Researcher: The antibody Fv covers a two-sided patch on the bacterial CRISPR-associated endoribonuclease Cas2: a helix rich in lysine and arginine, and an acidic helix running into an acidic loop, with hydrophobic side chains among the charges.

The target is: MRGKPLRYVICYDIPDDKRRIKVARCLDGYGDRVQFSVFEALIDNTLMERLAGELEELIDEAEDSVRIYPMCSSCAAKVRKLGVMQPGPEVGEEIVFIV

The starting Fv is: VH: EVQLVQSGAEVKKPGESLKISCKGSGYTFTLSEIAWVRQMPGKGLEWMGMIDLFDSDTRYSPSFQGQVTISADKSITTAYLQWSSLKASDTAMYYCARVRPSKSSQYTYWGQGTLVTVSS VL: DIVMTQTPLSSPVTLGQPASISCRSSQSLVDSYGENLLSWLQQRPGQPPRLLIYKASKRASGVPDRFSGSGAGTDFTLKISRVEAEDVGVYYCMQVLQYPHTFGGGTKVEIK

Predicted complex (target, then binder):
Amino acid sequence: MRGKPLRYVICYDIPDDKRRIKVARCLDGYGDRVQFSVFEALIDNTLMERLAGELEELIDEAEDSVRIYPMCSSCAAKVRKLGVMQPGPEVGEEIVFIV
Amino acid sequence: EVQLVQSGAEVKKPGESLKISCKGSGYTFTLSEIAWVRQMPGKGLEWMGMIDLFDSDTRYSPSFQGQVTISADKSITTAYLQWSSLKASDTAMYYCARVRPSKSSQYTYWGQGTLVTVSS
Amino acid sequence: DIVMTQTPLSSPVTLGQPASISCRSSQSLVDSYGENLLSWLQQRPGQPPRLLIYKASKRASGVPDRFSGSGAGTDFTLKISRVEAEDVGVYYCMQVLQYPHTFGGGTKVEIK
């Protein structure tokens, strides 16, 4: 059964430069970078399983780590952002931030 | 599912050119590294070289440097092995394999092989 | 280039009995993280190679537990605890520490 889209937070710690760049390129196809090693993606379960499979093919299980945190919609609405923020949304788009 | 599908068997004469292919599916091909491996009749495996499709980094075994060309076409997710002038000694089975970016679990996926026969 | 030497060249075995294949490298296969970057491949008659073991001792997905790898540095061993008819083929060690990747000469396992 296909689930509704969730917002996922994907964090990684990858020492190798080439592998790290490839992981980031893969994640660019699914979501947006919010910090150097942190992405957010709004995707359904089918796409999350596909993404997870692709990430498994790219990482070295001995050296690399990736964490994928699902957020419910109410939890995503409560995200608190401090400090320097990423560049704003593209002109004409609206993004809700919790301050 | 990851799958590597190679082009069909070839029968050629000495001096002819040839380009064989290895098409990747079931993953993001442009992030993959693809190696070519030769196996002459009744002999062992020989590493020929590889291409990293992300940045086009290409490496050759010294034994094959200048003897073959390894290339890729990212738009159709395909890697190639190419000869400008075949010799009878090029008669062999040629395999492609996916080389994972990780050093640890490389060569998990193999193509079915392409038999190349070079004879007059 | 790192030279890989396999012994024996041929290993005829009785069905249900163990087999042992040795691989020696011309230099250490230990990486900067302490891992031994040695793989074992199986090639059944008429088939492409198949990954059996990586990092000297770790079984690839779907590989039966009768296959085990051991060793470190320059000396490695593949063992088949109980040879079955489907295990007939040629086994190769392969170093993946540095380019060019290099294979051992192969060991043919056959039922006698």

Modeller: All structures and binding effects here are computed estimates, with no experimental test behind them. HC and LC mark the binder's heavy and light chains, and unmarked residues belong to Cas2. Numbering is sequential along each chain.

Researcher: What happens in round one, with HC F54L + LC E35R, in CDR-H2 and CDR-L1?

Modeller: The pair is predicted to boost binding and becomes the incumbent, the design that further edits build on. HC Leu54 keeps the phenylalanine's packing against Ile21 and Lys22 but not Arg25. LC Glu35 has no steady partner, whereas arginine there forms salt bridges with Asp60 and Glu61. CDR-H3 also gains contacts with Lys22, Ile59 and Asp60. A positive charge plausibly suits the acidic loop, though either edit could contribute.

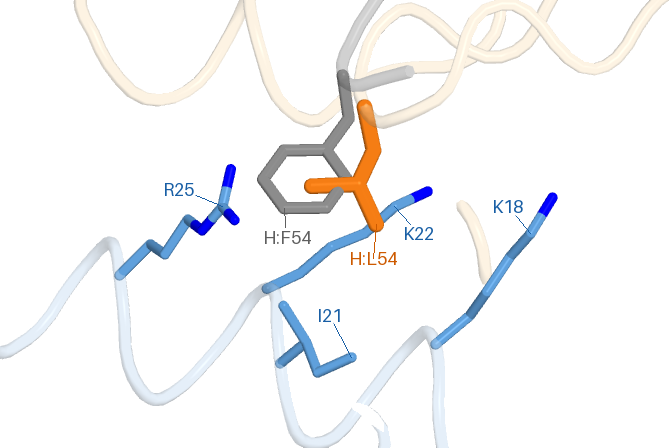
HC F54L is shown with Cas2 Lys18, Ile21, Lys22 and Arg25, with the old side chain gray, the new one orange and target residues blue. These views use one predicted model apiece and draw its polar contacts as dashes; the discussion ignores those that don't recur across predictions.

Researcher: And HC L31Y + HC S104K, in CDR-H1 and CDR-H3?

Modeller: These are predicted to weaken binding greatly. In the incumbent, HC Leu31 nestles against Lys22, Cys26 and Leu58, while HC Ser104 grazes Asp60 and Glu61. The variant cannot be placed reliably, so crowding by the larger tyrosine is only a guess.

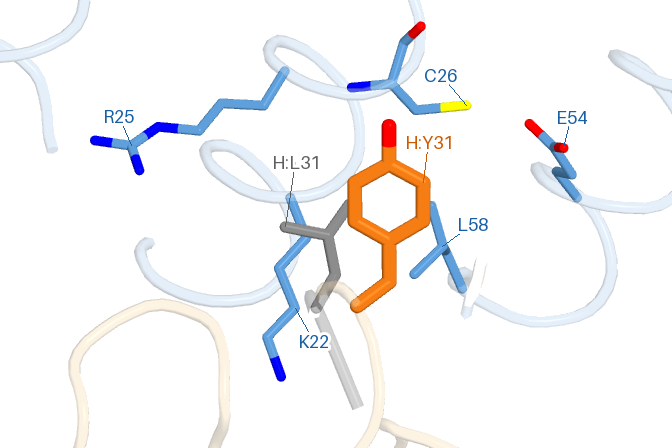
HC L31Y is shown with Cas2 Lys22, Arg25, Cys26, Glu54 and Leu58.

Researcher: What about HC R98K in CDR-H3 + LC Y33M in CDR-L1?

Modeller: That variant is predicted to bind more weakly. HC Lys98 preserves the salt bridge to Glu57. Methionine keeps the tyrosine's contact with Ala62 but loses its packing and hydrogen bond with Glu63. The HC Lys103 backbone bond to Asp60 and the LC Arg35 bridge to Glu61 also go, suggesting a looser hold on the loop.

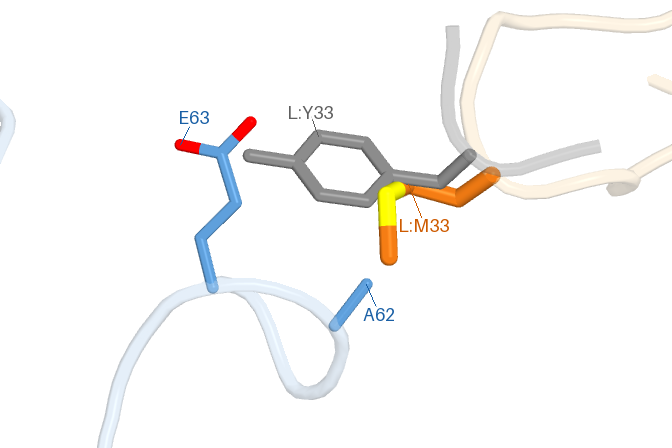
LC Y33M is shown with Cas2 Ala62 and Glu63.

Researcher: Round four is HC E33D + HC D55I, in CDR-H1 and CDR-H2.

Modeller: It is strongly disfavored by the calculation. HC Glu33 only brushes Lys22, but HC Asp55 makes a salt bridge with Lys18 that isoleucine cannot form. That may explain the loss, although no dependable pose emerges.

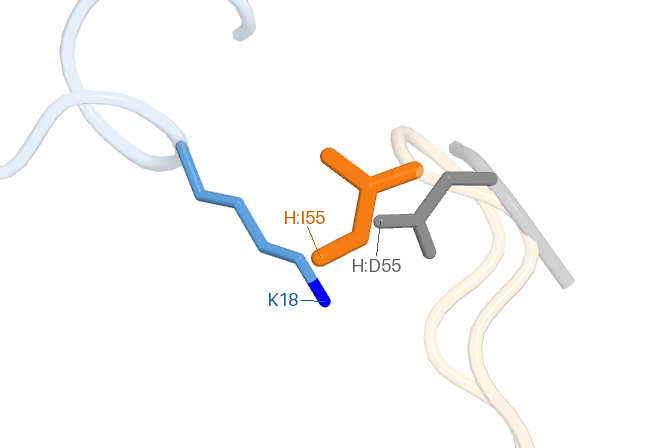
HC D55I is laid onto the earlier design's pose, with Cas2 Lys18.

Researcher: How does HC D55N + HC S104I fare?

Modeller: It is predicted to destabilize the complex severely, and its placement is uncertain. Asparagine keeps aspartate's shape without the charge that attracts Lys18, while isoleucine replaces a small polar residue beside Asp60 and Glu61. Either could be costly.

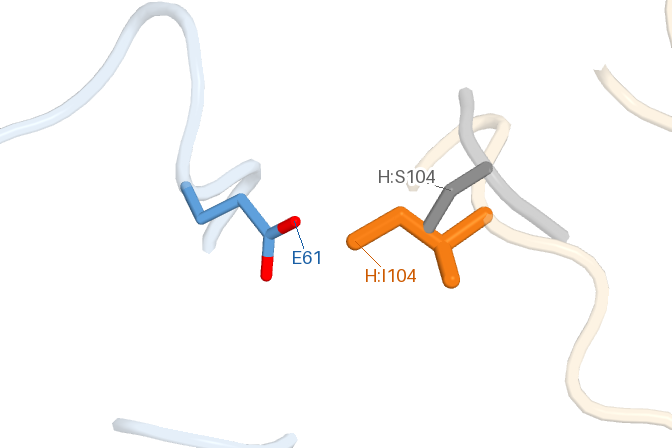
HC S104I is shown with Cas2 Glu61.

Researcher: And HC D55W + HC R100K, the latter in CDR-H3?

Modeller: Together they are predicted to diminish binding. Tryptophan removes the charge facing Lys18. HC Arg100 rests on Glu57 and hydrogen-bonds to the backbone of Glu56 and Ile59, which lysine's single amino group may not reproduce. The model is too uncertain to show the new contacts.

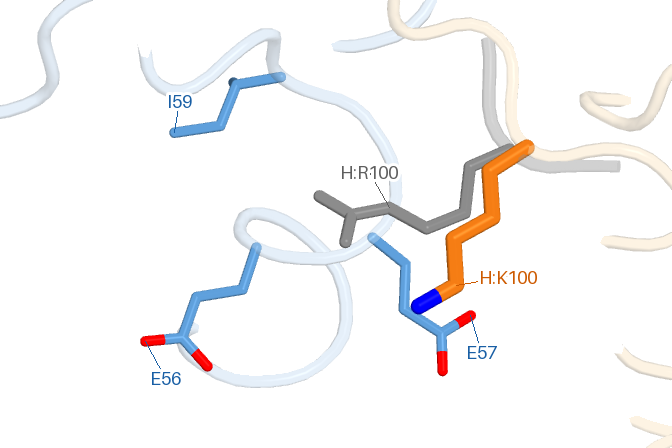
HC R100K is shown with Cas2 Glu56, Glu57 and Ile59.

Researcher: What comes of HC L54G + LC Y33T?

Modeller: Predicted binding is about unchanged, and the incumbent stays. Glycine gives up the packing on Ile21 and Lys22, and threonine retains only the tyrosine's packing on Glu63. The binder shifts, with HC Leu31 leaving Lys22 and Cys26 while HC Tyr27 meets Arg50, Gly53 and Glu54. These new contacts may offset the losses.

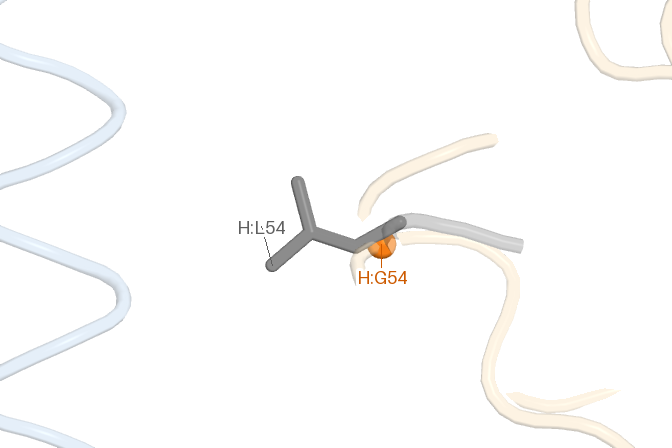
HC L54G is shown with the old binder laid onto the new pose and no target residue close enough to draw.

Researcher: Round eight puts both edits in CDR-L1: LC Y33R + LC R35Q.

Modeller: They are predicted to weaken binding. LC Arg33 lies against Glu63 but lacks the tyrosine's hydrogen bond and its contact with Ala62. LC Gln35 loses the salt bridges to Asp60 and Glu61. The loop's net charge is the same, so where the charge sits seems to matter.

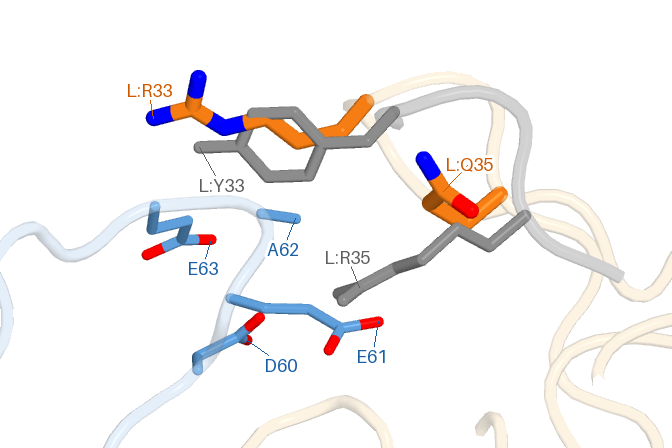
LC Y33R + LC R35Q is shown with Cas2 Asp60, Glu61, Ala62 and Glu63.

Researcher: What about HC D52I + HC P101K, in CDR-H2 and CDR-H3?

Modeller: This design is predicted to bind far more weakly, with no trustworthy pose. In the incumbent, HC Asp52 bridges Lys18 and Lys22, and HC Pro101 sits against Lys22 and Leu58. Removing an acid and adding a lysine near that basic helix probably spoils the charge match.

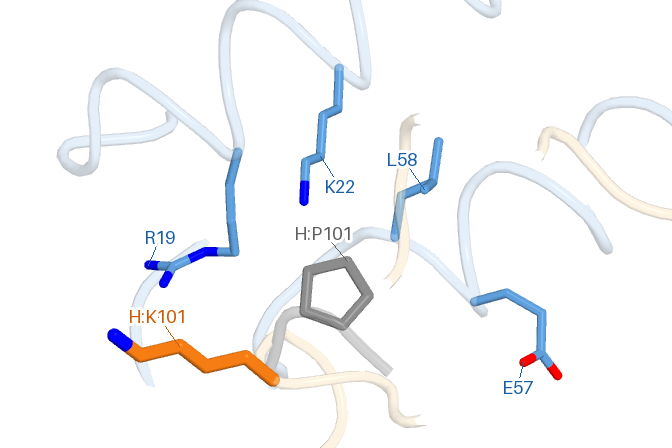
HC P101K is laid onto the earlier design's pose, with Cas2 Arg19, Lys22, Glu57 and Leu58.

Researcher: And HC E33L + LC S32K, in CDR-H1 and CDR-L1?

Modeller: The calculation is essentially indifferent, so neither is kept. HC Leu33 skims Lys22 as the glutamate does, and LC Lys32 just reaches Glu63, where the serine has no steady contact. HC Arg100 loses its bond to the Ile59 backbone. Both edited positions appear peripheral.

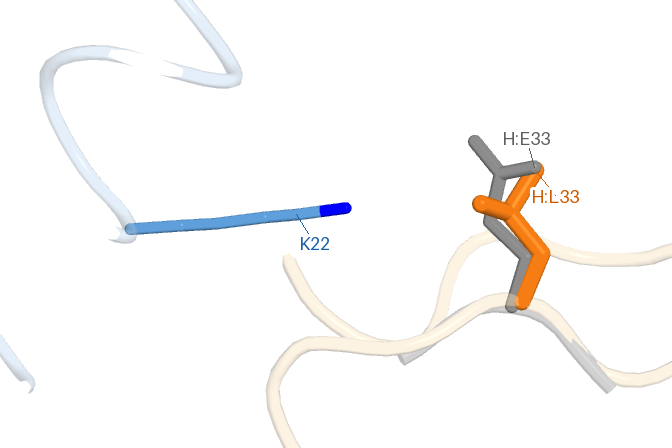
HC E33L is shown with Cas2 Lys22.

Researcher: How about HC L31I + HC D55N?

Modeller: The pair is predicted to diminish binding sharply and leaves the pose unresolved. Isoleucine branches closer to the backbone and may fit poorly in leucine's place against Lys22, Cys26 and Leu58. Asparagine also forfeits the Lys18 salt bridge, so the causes cannot be separated.

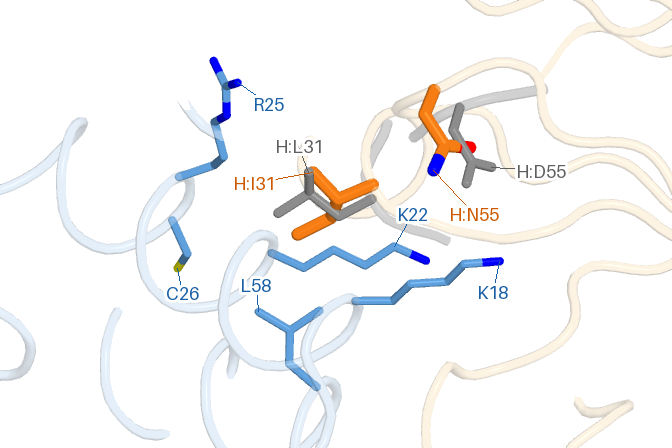
HC L31I + HC D55N is shown with Cas2 Lys18, Lys22, Arg25, Cys26 and Leu58.

Researcher: Round twelve is HC R98N + LC R35Y.

Modeller: It is heavily disfavored by the calculation. Neutral residues replace the arginines that pair with Glu57 and with Asp60 and Glu61, respectively. No convincing pose results, plausibly because the acidic side loses these charge partners.

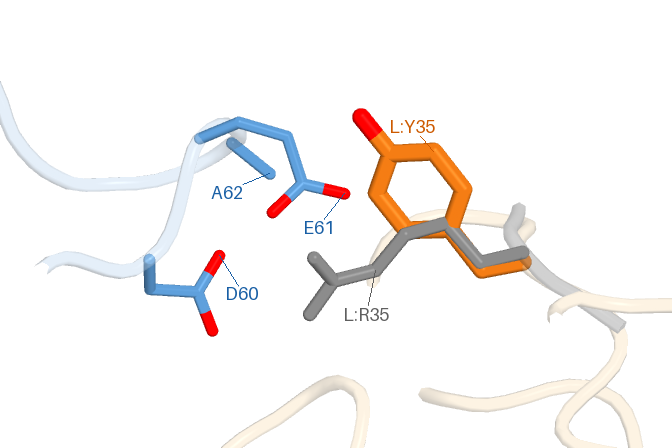
LC R35Y is laid onto the earlier design's pose, with Cas2 Asp60, Glu61 and Ala62.

Researcher: What does HC D52N + HC P101L do?

Modeller: It is predicted to destabilize the complex greatly. Asparagine cannot keep the salt bridges to Lys18 and Lys22, and leucine removes proline's rigid ring beside Lys22 and Leu58. Without a reliable structure, lost charge and altered loop shape both remain possible causes.

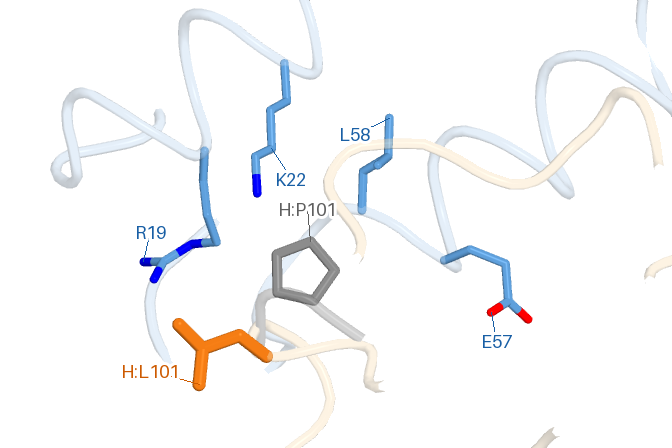
HC P101L is laid onto the earlier design's pose, with Cas2 Arg19, Lys22, Glu57 and Leu58.

Researcher: And HC T30E + HC S32F, both in CDR-H1?

Modeller: This variant is predicted to bind far more tightly and becomes the incumbent. Neither old residue has a steady target contact. HC Phe32 now packs against Glu57 and Leu58, while HC Glu30 lightly touches Lys22 and Arg25. HC Leu54 gains contact with Lys18, and HC Leu31 loses its backbone hydrogen bond to Lys22. The ring may bury hydrophobic surface and the acid may complement the basic helix, but their shares are unknown.

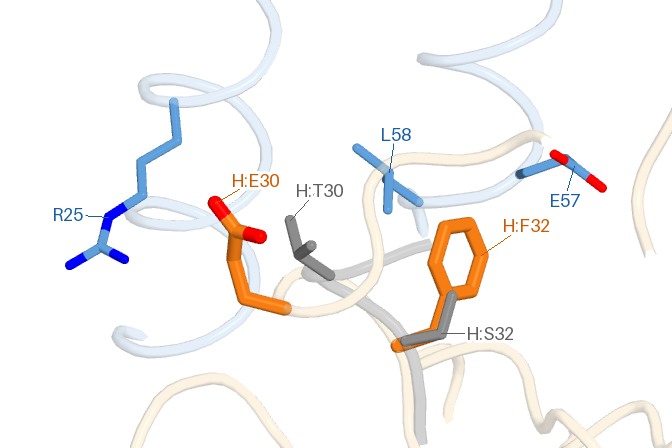
HC T30E + HC S32F is shown with Cas2 Arg25, Glu57 and Leu58.

Researcher: What about HC Q106I + HC T108D, in CDR-H3?

Modeller: They are predicted to strengthen binding, and both join the incumbent. Neither glutamine nor isoleucine at HC 106 steadily touches Cas2. Nor does HC Thr108, and its replacement puts a negative charge near Glu57. HC Leu54 loses packing on Arg25, and HC Arg100 loses bonds to the backbone of Glu56 and Glu57. The contacts do not explain this gain.

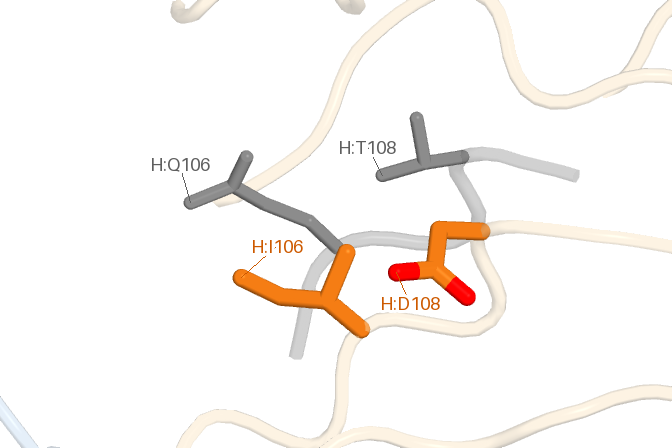
HC Q106I + HC T108D is shown with no target residue close enough to draw.

Researcher: How does HC L54H + LC Y33P compare?

Modeller: It is predicted to bind more weakly. Histidine keeps only Lys22 of the leucine's partners, dropping Lys18 and Ile21. Proline keeps Ala62 but loses the tyrosine's packing and hydrogen bond with Glu63, and HC Leu31 comes off Arg25. Thinner contact on both sides is a likely cause.

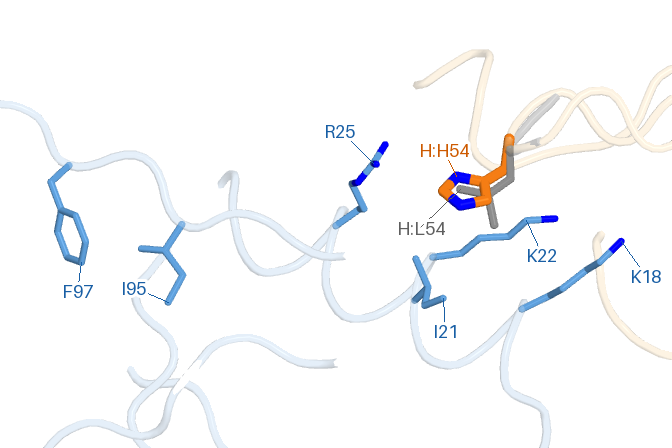
HC L54H is shown with Cas2 residues including Lys18, Ile21, Lys22 and Arg25.

Researcher: And HC D52P + HC D55N?

Modeller: These edits are predicted to weaken binding drastically, and no credible pose remains. Both remove acids paired with Lys18, with HC Asp52 also serving Lys22. Lost attraction is a plausible reason, and proline may distort CDR-H2 as well.

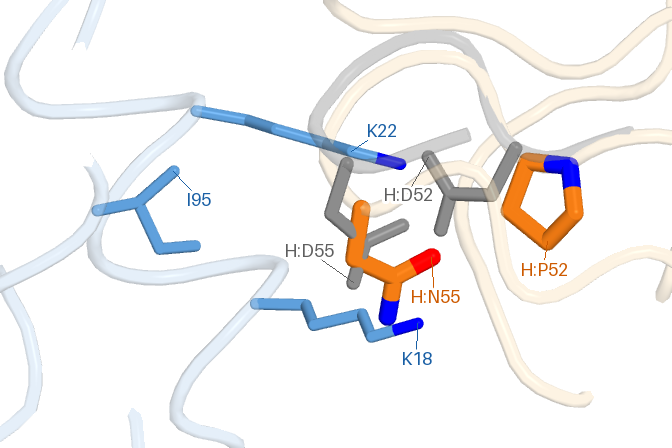
HC D52P + HC D55N is laid onto the earlier design's pose, with Cas2 Lys18, Lys22 and Ile95.

Researcher: Which design is best overall?

Modeller: The incumbent from round fifteen, carrying HC T30E + HC S32F + HC F54L + HC Q106I + HC T108D + LC E35R. It is predicted to bind far more tightly than the start, with a confidently modelled interface.

Its sequence is: VH: EVQLVQSGAEVKKPGESLKISCKGSGYTFELFEIAWVRQMPGKGLEWMGMIDLLDSDTRYSPSFQGQVTISADKSITTAYLQWSSLKASDTAMYYCARVRPSKSSIYDYWGQGTLVTVSS VL: DIVMTQTPLSSPVTLGQPASISCRSSQSLVDSYGRNLLSWLQQRPGQPPRLLIYKASKRASGVPDRFSGSGAGTDFTLKISRVEAEDVGVYYCMQVLQYPHTFGGGTKVEIK

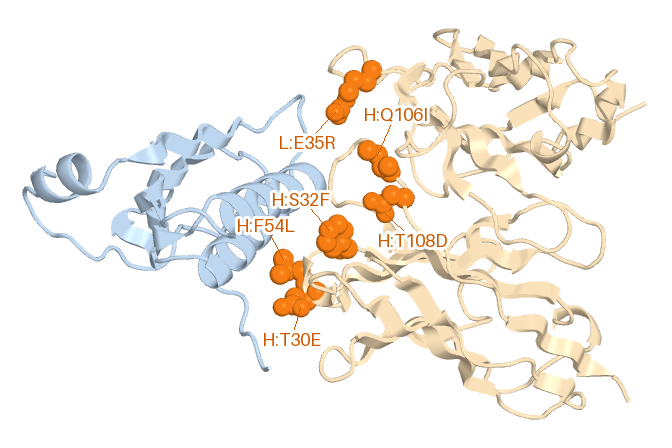
The whole final complex shows Cas2 in pale blue and the binder in pale orange, with side chains that differ from the start as orange spheres.

Researcher: So what does this target want from a binder?

Modeller: The predictions favor complementary charges on each side of a hydrophobic middle. Aspartates at HC 52, 55 and 57 face Lys18, with HC Asp52 also reaching Lys22. On the acidic side, HC Arg98 pairs with Glu57, LC Arg35 with Asp60 and Glu61, LC Lys55 with Glu61, and HC Lys103 with Glu63. Nonpolar HC Leu31, HC Phe32 and HC Pro101 gather around Leu58, while HC Leu54 covers Ile21. LC Tyr33 offers both a ring and a hydrogen bond to Glu63.

They argue against neutralizing HC Asp52, HC Asp55 or LC Arg35, or replacing HC Leu31, HC Arg98 or HC Pro101, since every variant doing so is disfavored. All the edits come in pairs, so this overall pattern is better supported than any single substitution.